# Tuning an antibody against an AMP-binding enzyme domain

The target is an AMP-binding enzyme C-terminal domain-containing protein from rosids.

Target sequence: MQVPPAELEHLLHTNPEIDDVAVVPYPDEEAGQIPMAFVVRKPGSNITAAQVMEFVAEQVSPYKKIRRVSFINSIPKSPSGKILRRELVAYALSNGSSKL

Starting antibody Fv, heavy chain (HC) and light chain (LC), each numbered sequentially: VH: QVQLTESGPGLVAPSQSLSITCTVSGFSLSINAVHWVRQPPGKGLEWLVVIQIGDETEYNSALKSRLSISKDNSKSQVFLKMNSLQTDDTAMYYCARGKSLDYWGQGTTLTVSS VL: DIELTQSPATLSVTPGDSVSLSCRASQSIDDNLHWYQQKSHESPRLLIKYASTLVSGIPSRFSGSGSGTDFTLSINSVETEDFGMYFCQQSDSMPLTFGGGTKLEIK

Folding the sequences together gives this model.
């Protein structure tokens, strides 16, 4: 499965509860990679991971579904404004590896 | 105020083609999927086709050779075309939003008859 | 294609009765099951999405339950406005498919 992250990011940016977002390929033993969203909530928002995933699922084919969500304070970007996707993947792997 | 409205020809002869338009308001076609569903008189509902974000389409495989879907985001319109109409294509045709079909148009009747 | 089997085909009830409508899927669809009401000469109206989420504006006497293959729509204390057809629909995989419907009619 290969879905350009920009399409899913564009959709997620239209959600009034979301301030910023990045979508990355996340390693998965069964699928190889799954789409994962990093979401910055707007102030006062209580949007849940399930609500983020439902929002996307309504509009896309099953293989494009967001299957993992993490909430963060800001999306890391280069000086030119490019999302640092490698850093996000590393962040997700370090936070998930020690919590069973 | 989410609204969908279908418009079509009403009566068409067998072997001809159908063109139906779904005009939407209250939401953007660039980020919302629109589905077509039909219902023959007194019968159940049959899903036909979807046009999704990024212009991705999926077709009911039984009808795929006869169907096409397109849209014009700037006009807020979705277009359904069906070729080679037969009398059993007679039905109410609806457009609806999203995979859970949360909003439906009022429908437009198609009658295929000589 | 995923088949949805609704039962019973017809329910005859008196207003005030509580009823349950069944929808069974031919394979697991997780919670990707939606319920609609359709009255004569009207388009369907979404009642419940994703098995159990009540849609805004729908009366709380409607509820949904189930996951996997067995799903139930419940109406607590049926009102006269509730008579009509009820359909289930799955969105787990394409093509989207509908059940054959349950007719709720006055006894």
């Amino acid at each position: 499965m290969q879905v350009p992250p920009a399409e899913l990011e564009h959709l997620l940016h239209t959600n009034p509860e979301i301030d910023d977002v990045a979508v990355v390929p996340y390693p998965d033993e069964e699928a190889g990679q799954i789409p994962m969203a990093f979401v910055v909530r707007k102030p006062g928002s209580n949007i849940t991971a399930a609500q983020v995933m439902e929002f996307v699922a309504e509009q896309v084919s099953p293989y494009k579904k967001i299957r993992r969500v993490s909430f963060i304070n800001s999306i890391p970007k280069s000086p030119s404004g490019k999302i640092l996707r490698r850093e996000l993947v590393a962040y997700a792997l370090s936070n998930g590896s020690s919590k069973l | 105020q989410v609204q969908l409205t279908e418009s079509g020809p009403g009566l068409v002869a067998p072997s001809q083609s159908l063109s139906i338009t779904c005009t939407v308001s209250g939401f953007s076609l660039s980020i919302n999927a629109v589905h077509w569903v039909r219902q023959p008189p007194g019968k159940g509902l049959e899903w036909l086709v979807v046009i999704q974000i990024g212009d991705e389409t999926e077709y009911n495989s039984a009808l795929k050779s006869r169907l096409s879907i397109s849209k014009d985001n700037s006009k807020s319109q979705v277009f359904l075309k069906m070729n080679s109409l037969q009398t059993d294509d007679t039905a109410m045709y609806y457009c609806a939003r999203g995979k859970s079909l949360d909003y439906w148009g009022q429908g437009t009747t198609l009658t295929v008859s000589s | 294609d995923i088949e949805l089997t609704q039962s019973p085909a017809t329910l005859s009830v008196t207003p005030g009765d509580s009823v349950s409508l069944s929808c069974r899927a031919s394979q697991s669809i997780d919670d990707n099951l939606h319920w609609y009401q359709q009255k004569s000469h009207e388009s369907p109206r979404l009642l419940i999405k994703y098995a159990s989420t009540l849609v805004s504006g729908i009366p709380s006497r409607f509820s949904g339950s189930g996951s996997g293959t067995d799903f139930t729509l419940s109406i607590n204390s049926v009102e006269t406005e509730d008579f009509g057809m009820y359909f289930c629909q799955q969105s787990d995989s394409m093509p989207l498919t509908f059940g054959g419907g349950t007719k709720l009619e006055i006894k």

All structures here are computed, and every statement about binding comes from a prediction, not a measurement.

## CDR-H2 and CDR-L3

Trial 1. HC Glu58, in CDR-H2, only grazes target Ser61. What happens when it is shortened by Glu58Ser?

Result: The modelled interaction is essentially unchanged. Serine grazes the same residue, so the glutamate's charge seems dispensable. The starting design remains the parent sequence, the best so far and the basis for the next change.

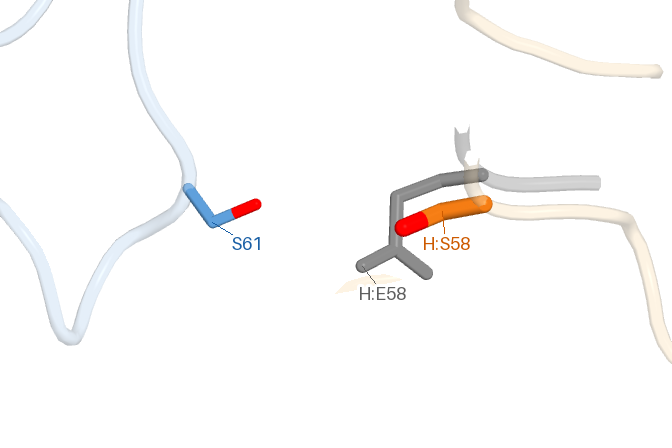
HC Glu58Ser beside target Ser61, with the old side chain in gray, the new one in orange and target residues in blue. Each close-up shows one of several predicted models, with close polar atoms joined by dashes; some don't hold up in repeat predictions, and the text doesn't count them.

Trial 2. LC Asp92, in CDR-L3, brushes target Pro62. What does reversing its charge with Asp92Lys do?

Result: The predicted effect is neutral, and the parent sequence stays. Lysine finds no lasting partner, though HC Ile31 gains contact with target His10. Neither charge appears to matter much here.

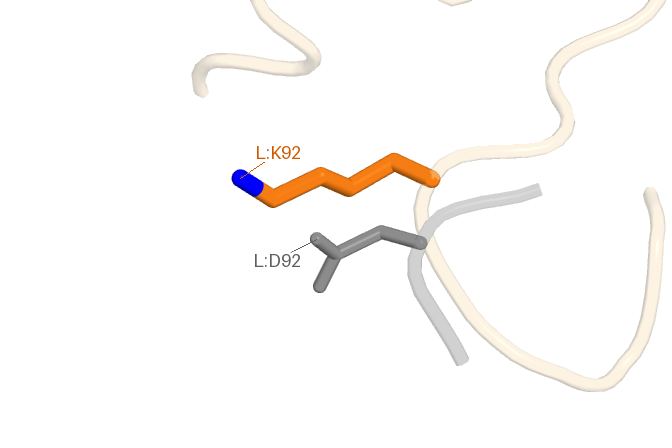
LC Asp92Lys, with no target residue near enough to be drawn.

Trial 3. HC Ile53, in CDR-H2, rests against target Glu7, Leu11 and Val60. How does the small, polar replacement Ile53Ser fare?

Result: The modelled interface deteriorates sharply, and the antibody can no longer be placed reliably. Serine probably lacks the nonpolar bulk needed to cover Leu11 and Val60.

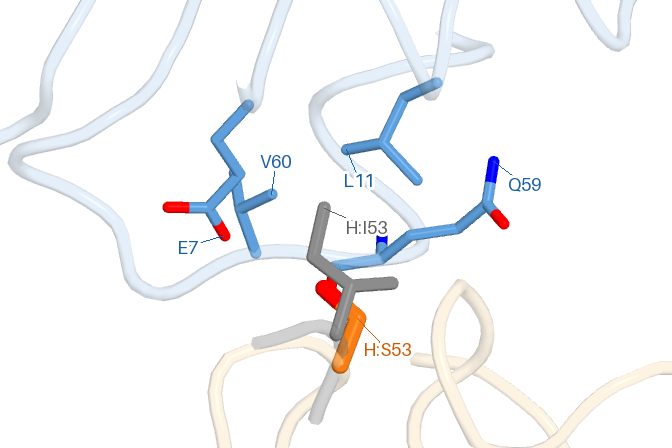
HC Ile53Ser with target Glu7, Leu11, Gln59 and Val60.

Trial 4. HC Glu58 still lies lightly against target Ser61. What about Glu58Thr?

Result: The predicted effect is negative, and the binding arrangement becomes uncertain. Since serine is tolerated, threonine's branching next to the backbone may be responsible, but the contacts offer no explanation.

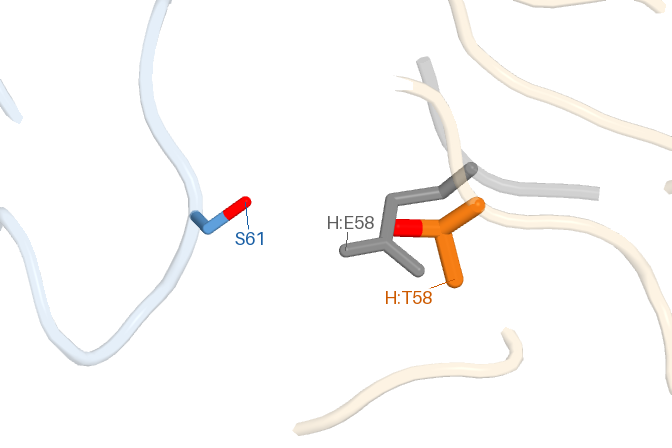
HC Glu58Thr beside target Ser61.

## CDR-H3

Trial 5. HC Ser100 hydrogen-bonds to target Glu58, a helix residue, through both backbone and side chain. What follows from Ser100Thr, which keeps the hydroxyl and adds a methyl group?

Result: The modelled interaction gets much weaker, with no dependable placement of the antibody. A hydroxyl alone is evidently not enough; the extra methyl may crowd the site or turn the hydroxyl away.

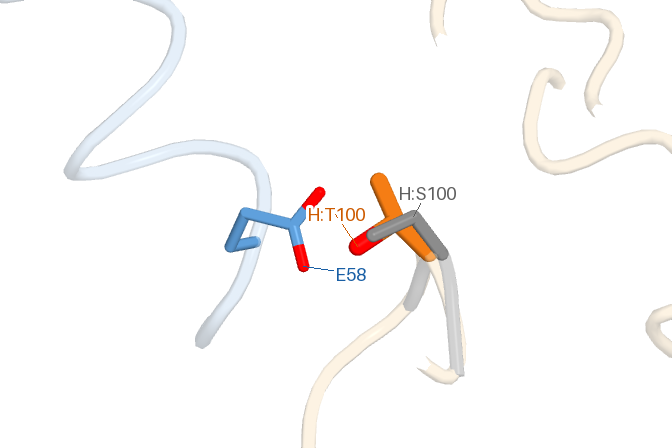
HC Ser100Thr laid onto the parent sequence's pose, with target Glu58.

Trial 6. HC Gly98 makes only glancing contact with target Glu58 and Gln59. What does adding a side chain through Gly98Ser do?

Result: The modelled interface improves, and this variant becomes the parent sequence. Ser98 hydrogen-bonds to target Gln59, which plausibly outweighs several costs. Hydrogen bonds from HC Gln52 and Lys99 to the backbone of target Ser61 and Val60, respectively, disappear, as does the salt bridge between LC Lys49 and target Glu54. HC Lys99 also comes near the like charge of target Lys65.

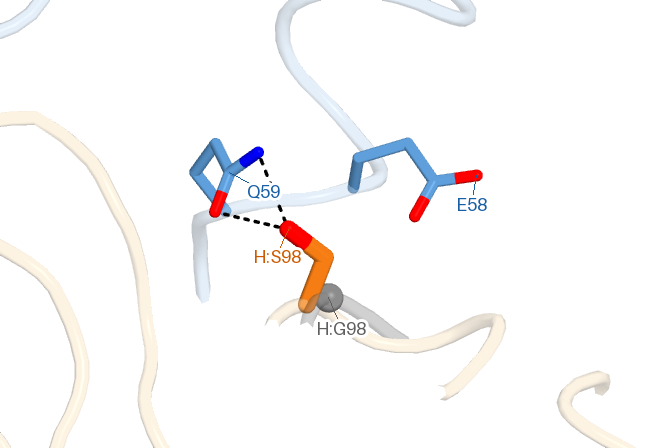
HC Gly98Ser with target Glu58 and Gln59.

Trial 7. HC Ser100 is hydrogen-bonded to the acidic target Glu58. How does a positive charge, introduced by Ser100Lys, work out?

Result: This change is predicted to diminish binding greatly, and no trustworthy complex emerges. Opposite charges attract, but lysine is probably too long for a partner already within serine's reach.

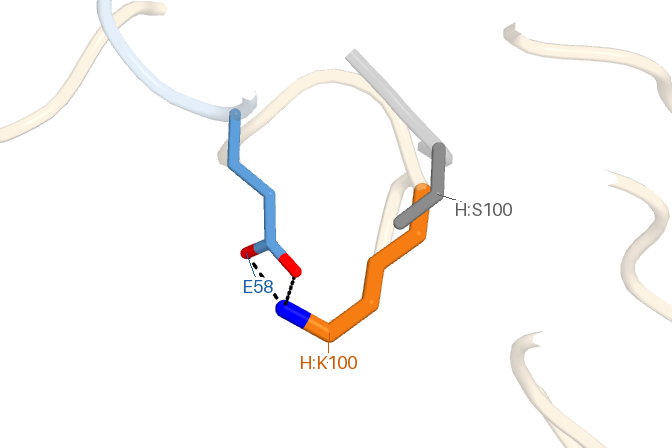
HC Ser100Lys with target Glu58.

Trial 8. And what if the same serine, with its bonds to target Glu58, gives way to a negative charge in Ser100Glu?

Result: The predicted effect is strongly negative, again leaving the pose unresolved. Repulsion from Glu58 may contribute. Yet neutral, positive and negative replacements all fare badly, which points to serine's size and bonding geometry as the common requirement.

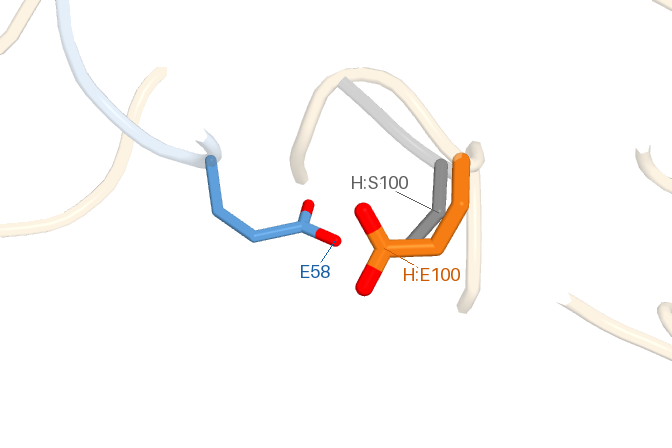
HC Ser100Glu laid onto the parent sequence's pose, with target Glu58.

## CDR-H1 and its neighbouring loops

Trial 9. HC Gly54, in CDR-H2, just reaches target Glu7. What happens when Gly54Arg puts a positive side chain near that acid?

Result: The modelled interaction gets far weaker, and the antibody's position is unclear. The loop may need glycine's backbone freedom, or may simply have no room for arginine.

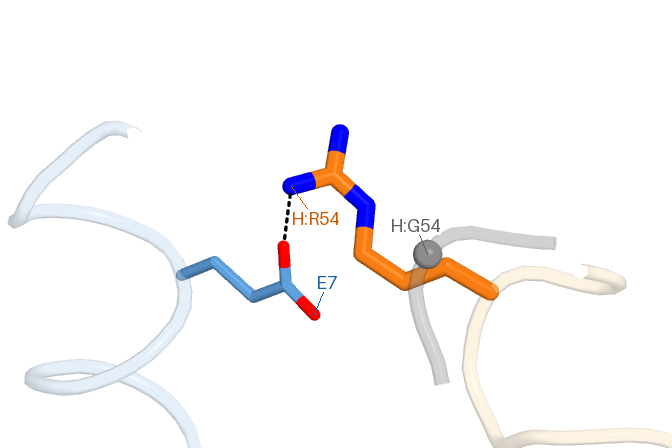
HC Gly54Arg beside target Glu7.

Trial 10. HC Ile31, in CDR-H1, leans on Leu11 and Thr14 of a target helix. What does removing one carbon with Ile31Val do?

Result: Valine is predicted to boost binding and joins Ser98 in the parent sequence. It keeps both contacts and adds target His10. The shorter branched side chain probably sits more snugly against the helix.

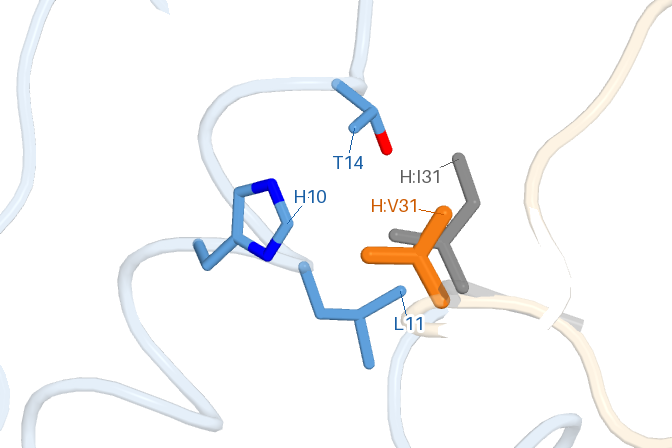
HC Ile31Val with target His10, Leu11 and Thr14.

Trial 11. HC Glu56, in CDR-H2, lies against target Tyr63 and Lys64, hydrogen-bonding to the first and forming a salt bridge with the second. How does the nonpolar Glu56Leu compare?

Result: The modelled interface deteriorates severely, and no reliable pose is found. Leucine offers similar bulk but can make neither polar interaction, the likely cause of the loss.

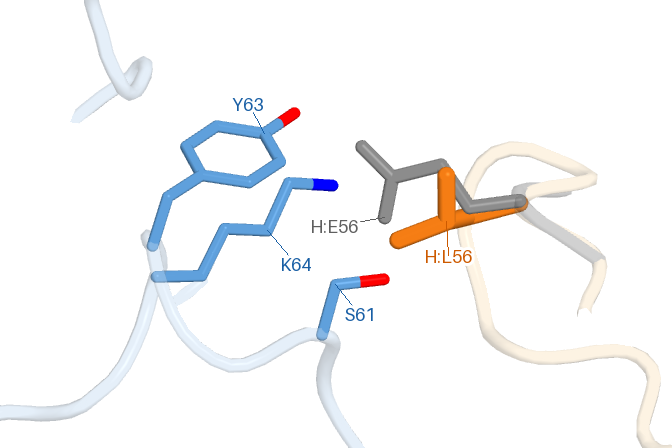
HC Glu56Leu laid onto the parent sequence's pose, with target Ser61, Tyr63 and Lys64.

Trial 12. HC Ser30, in CDR-H1, skims target His10. What comes of placing an aromatic ring there with Ser30Phe?

Result: The modelled interaction gets weaker. Phenylalanine still only skims His10, and new hydrogen bonds from HC Gln52 to target Ser61 do not make up the difference. The ring may be left exposed, though the contacts show no clear cause.

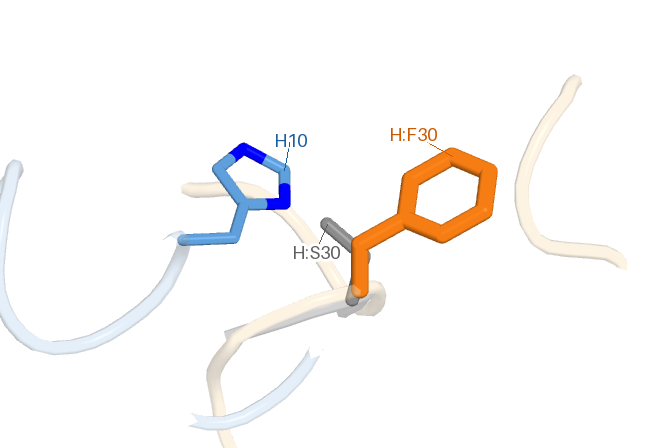
HC Ser30Phe beside target His10.

Trial 13. HC Ser98, in CDR-H3, touches target Glu58 and hydrogen-bonds to Gln59. What does the acidic Ser98Asp do?

Result: The predicted effect is heavily negative. The antibody adopts a different pose, in which Asp98 contacts and hydrogen-bonds to target Asn95. A larger, negatively charged side chain beside Glu58 probably makes the original arrangement unfavourable.

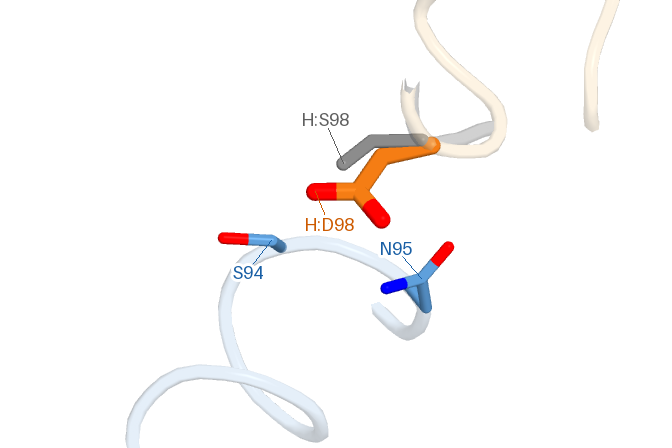
HC Ser98Asp with target Ser94 and Asn95, the old binder laid onto the new pose.

Trial 14. HC Val31 sits against target His10, Leu11 and Thr14. How does another nonpolar shape, Val31Leu, fare?

Result: Leucine is predicted to diminish binding. It retains His10 and Leu11 but loses Thr14. Valine is the only one of the three residues compared here to reach all three, suggesting that compact shape matters more than added nonpolar surface.

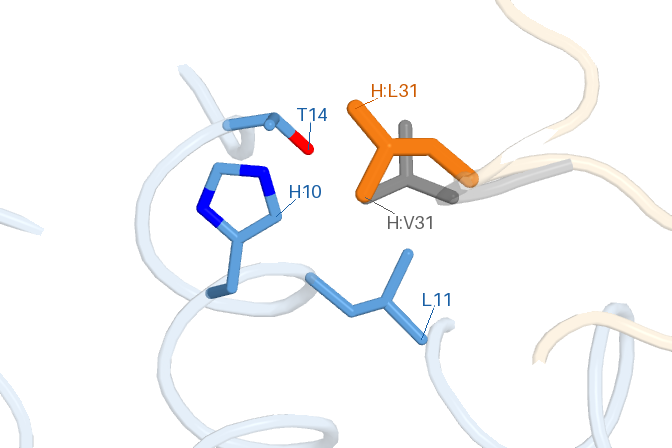
HC Val31Leu with target His10, Leu11 and Thr14.

## CDR-H2 and CDR-L1

Trial 15. HC Ile53 now contacts target Glu7, Leu11, Gln59 and Val60, with a backbone-to-backbone hydrogen bond to Gln59. What happens with Ile53Thr, which keeps the branch but adds polarity?

Result: The modelled interface deteriorates markedly. Threonine hydrogen-bonds to Glu7 but gives up the packing and the backbone bond. HC Val31 also loses target His10, while HC Gln52 gains a bond to target Ser61. As with serine, a small polar group seems a poor substitute for isoleucine's hydrophobic cover.

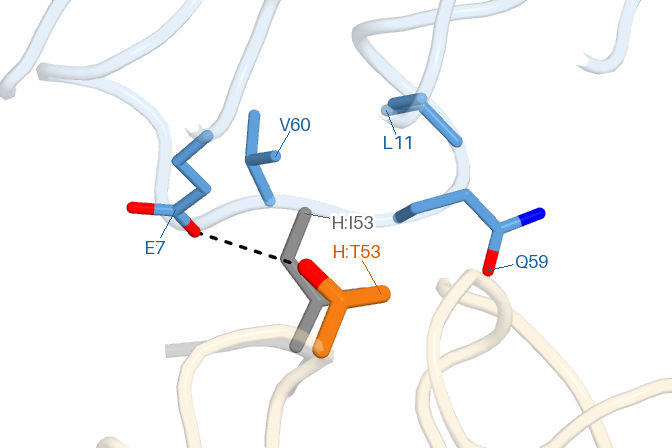
HC Ile53Thr with target Glu7, Leu11, Gln59 and Val60.

Trial 16. HC Glu56 holds target Tyr63 by a hydrogen bond and Lys64 by a salt bridge. What about Glu56Ser, which is polar but short and uncharged?

Result: The modelled interaction gets much weaker. Serine hardly reaches Lys64, and HC Ile53 loses contact with target Glu7 and Gln59. HC Gln52 gains a bond to the backbone of target Ser61, and HC Lys99 moves away from target Lys65, but neither compensates. Together with leucine, this suggests the position needs a polar group with glutamate's reach, and probably its charge.

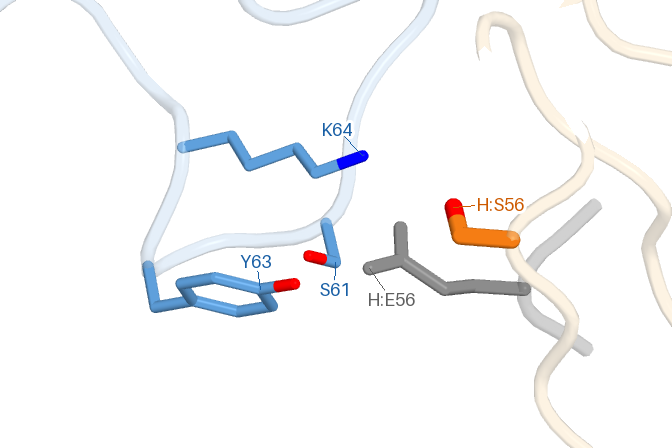
HC Glu56Ser with target Ser61, Tyr63 and Lys64.

Trial 17. HC Gln52, in CDR-H2, rests on Val60 in a target loop. What does the larger, aromatic Gln52Tyr do?

Result: Tyrosine is predicted to boost binding substantially and is carried into the parent sequence. It lies against both Val60 and Ser61. Its broad, rigid ring probably covers this loop better than flexible glutamine, whose hydrogen bonds to Ser61 come and go between variants.

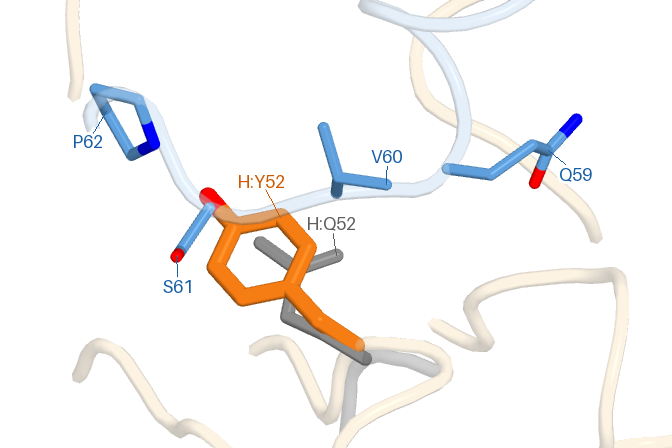
HC Gln52Tyr with target Gln59, Val60, Ser61 and Pro62.

Trial 18. LC Asp31, in CDR-L1, sits near the like charge of target Glu54. What is the effect of removing its charge with Asp31Ser?

Result: The modelled interface is about as good as before, so Asp31 stays. Serine makes no persistent contact with the target. Any repulsion was probably mild, perhaps screened by water.

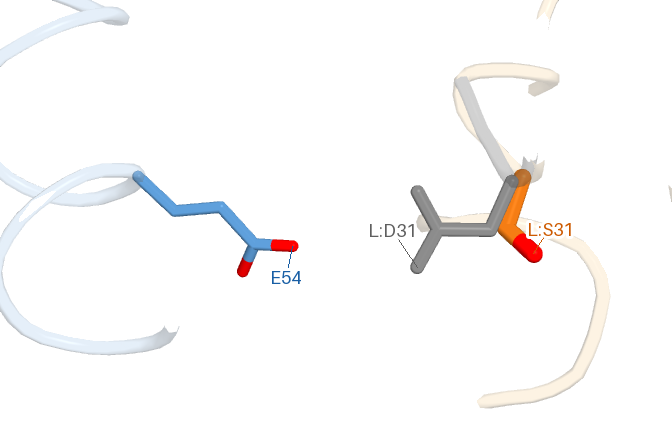
LC Asp31Ser near target Glu54.

## The interface as a whole

The best design carries HC Gly98Ser, Ile31Val and Gln52Tyr. Its modelled interaction is far stronger than that of the starting design, and its interface is predicted with confidence.

Final sequence: VH: QVQLTESGPGLVAPSQSLSITCTVSGFSLSVNAVHWVRQPPGKGLEWLVVIYIGDETEYNSALKSRLSISKDNSKSQVFLKMNSLQTDDTAMYYCARSKSLDYWGQGTTLTVSS VL: DIELTQSPATLSVTPGDSVSLSCRASQSIDDNLHWYQQKSHESPRLLIKYASTLVSGIPSRFSGSGSGTDFTLSINSVETEDFGMYFCQQSDSMPLTFGGGTKLEIK

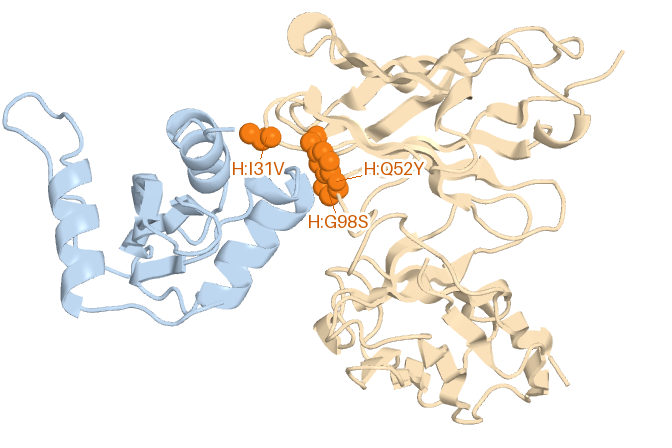
The final complex, with the target in pale blue, the binder in pale orange and the side chains that differ from the start as orange spheres.

What does this target want from a binder? Around target Leu11 and Val60, the predictions favor well-fitted nonpolar surface: compact valine at HC 31, isoleucine at HC 53 and an aromatic tyrosine at HC 52.

Around target Glu58 and Gln59, they favor small hydrogen-bonding side chains, with serine at both HC 98 and HC 100. The backbones of HC Ala33, Ile53 and Lys99 add hydrogen bonds there, as does LC Tyr50, although only Ile53 among these was varied. Target Tyr63 and Lys64 are best met by the long, acidic HC Glu56.

The predictions argue against anything larger than serine at HC 100, an acid at HC 98, small polar residues at HC 53, leucine at HC 31, losing the carboxylate at HC 56, and bulky replacements for HC Ser30 or Gly54. Changing the charge at lightly engaged positions brings no predicted gain: HC 58 accepts serine, though not threonine, while LC 31 and LC 92 are indifferent to the changes tried.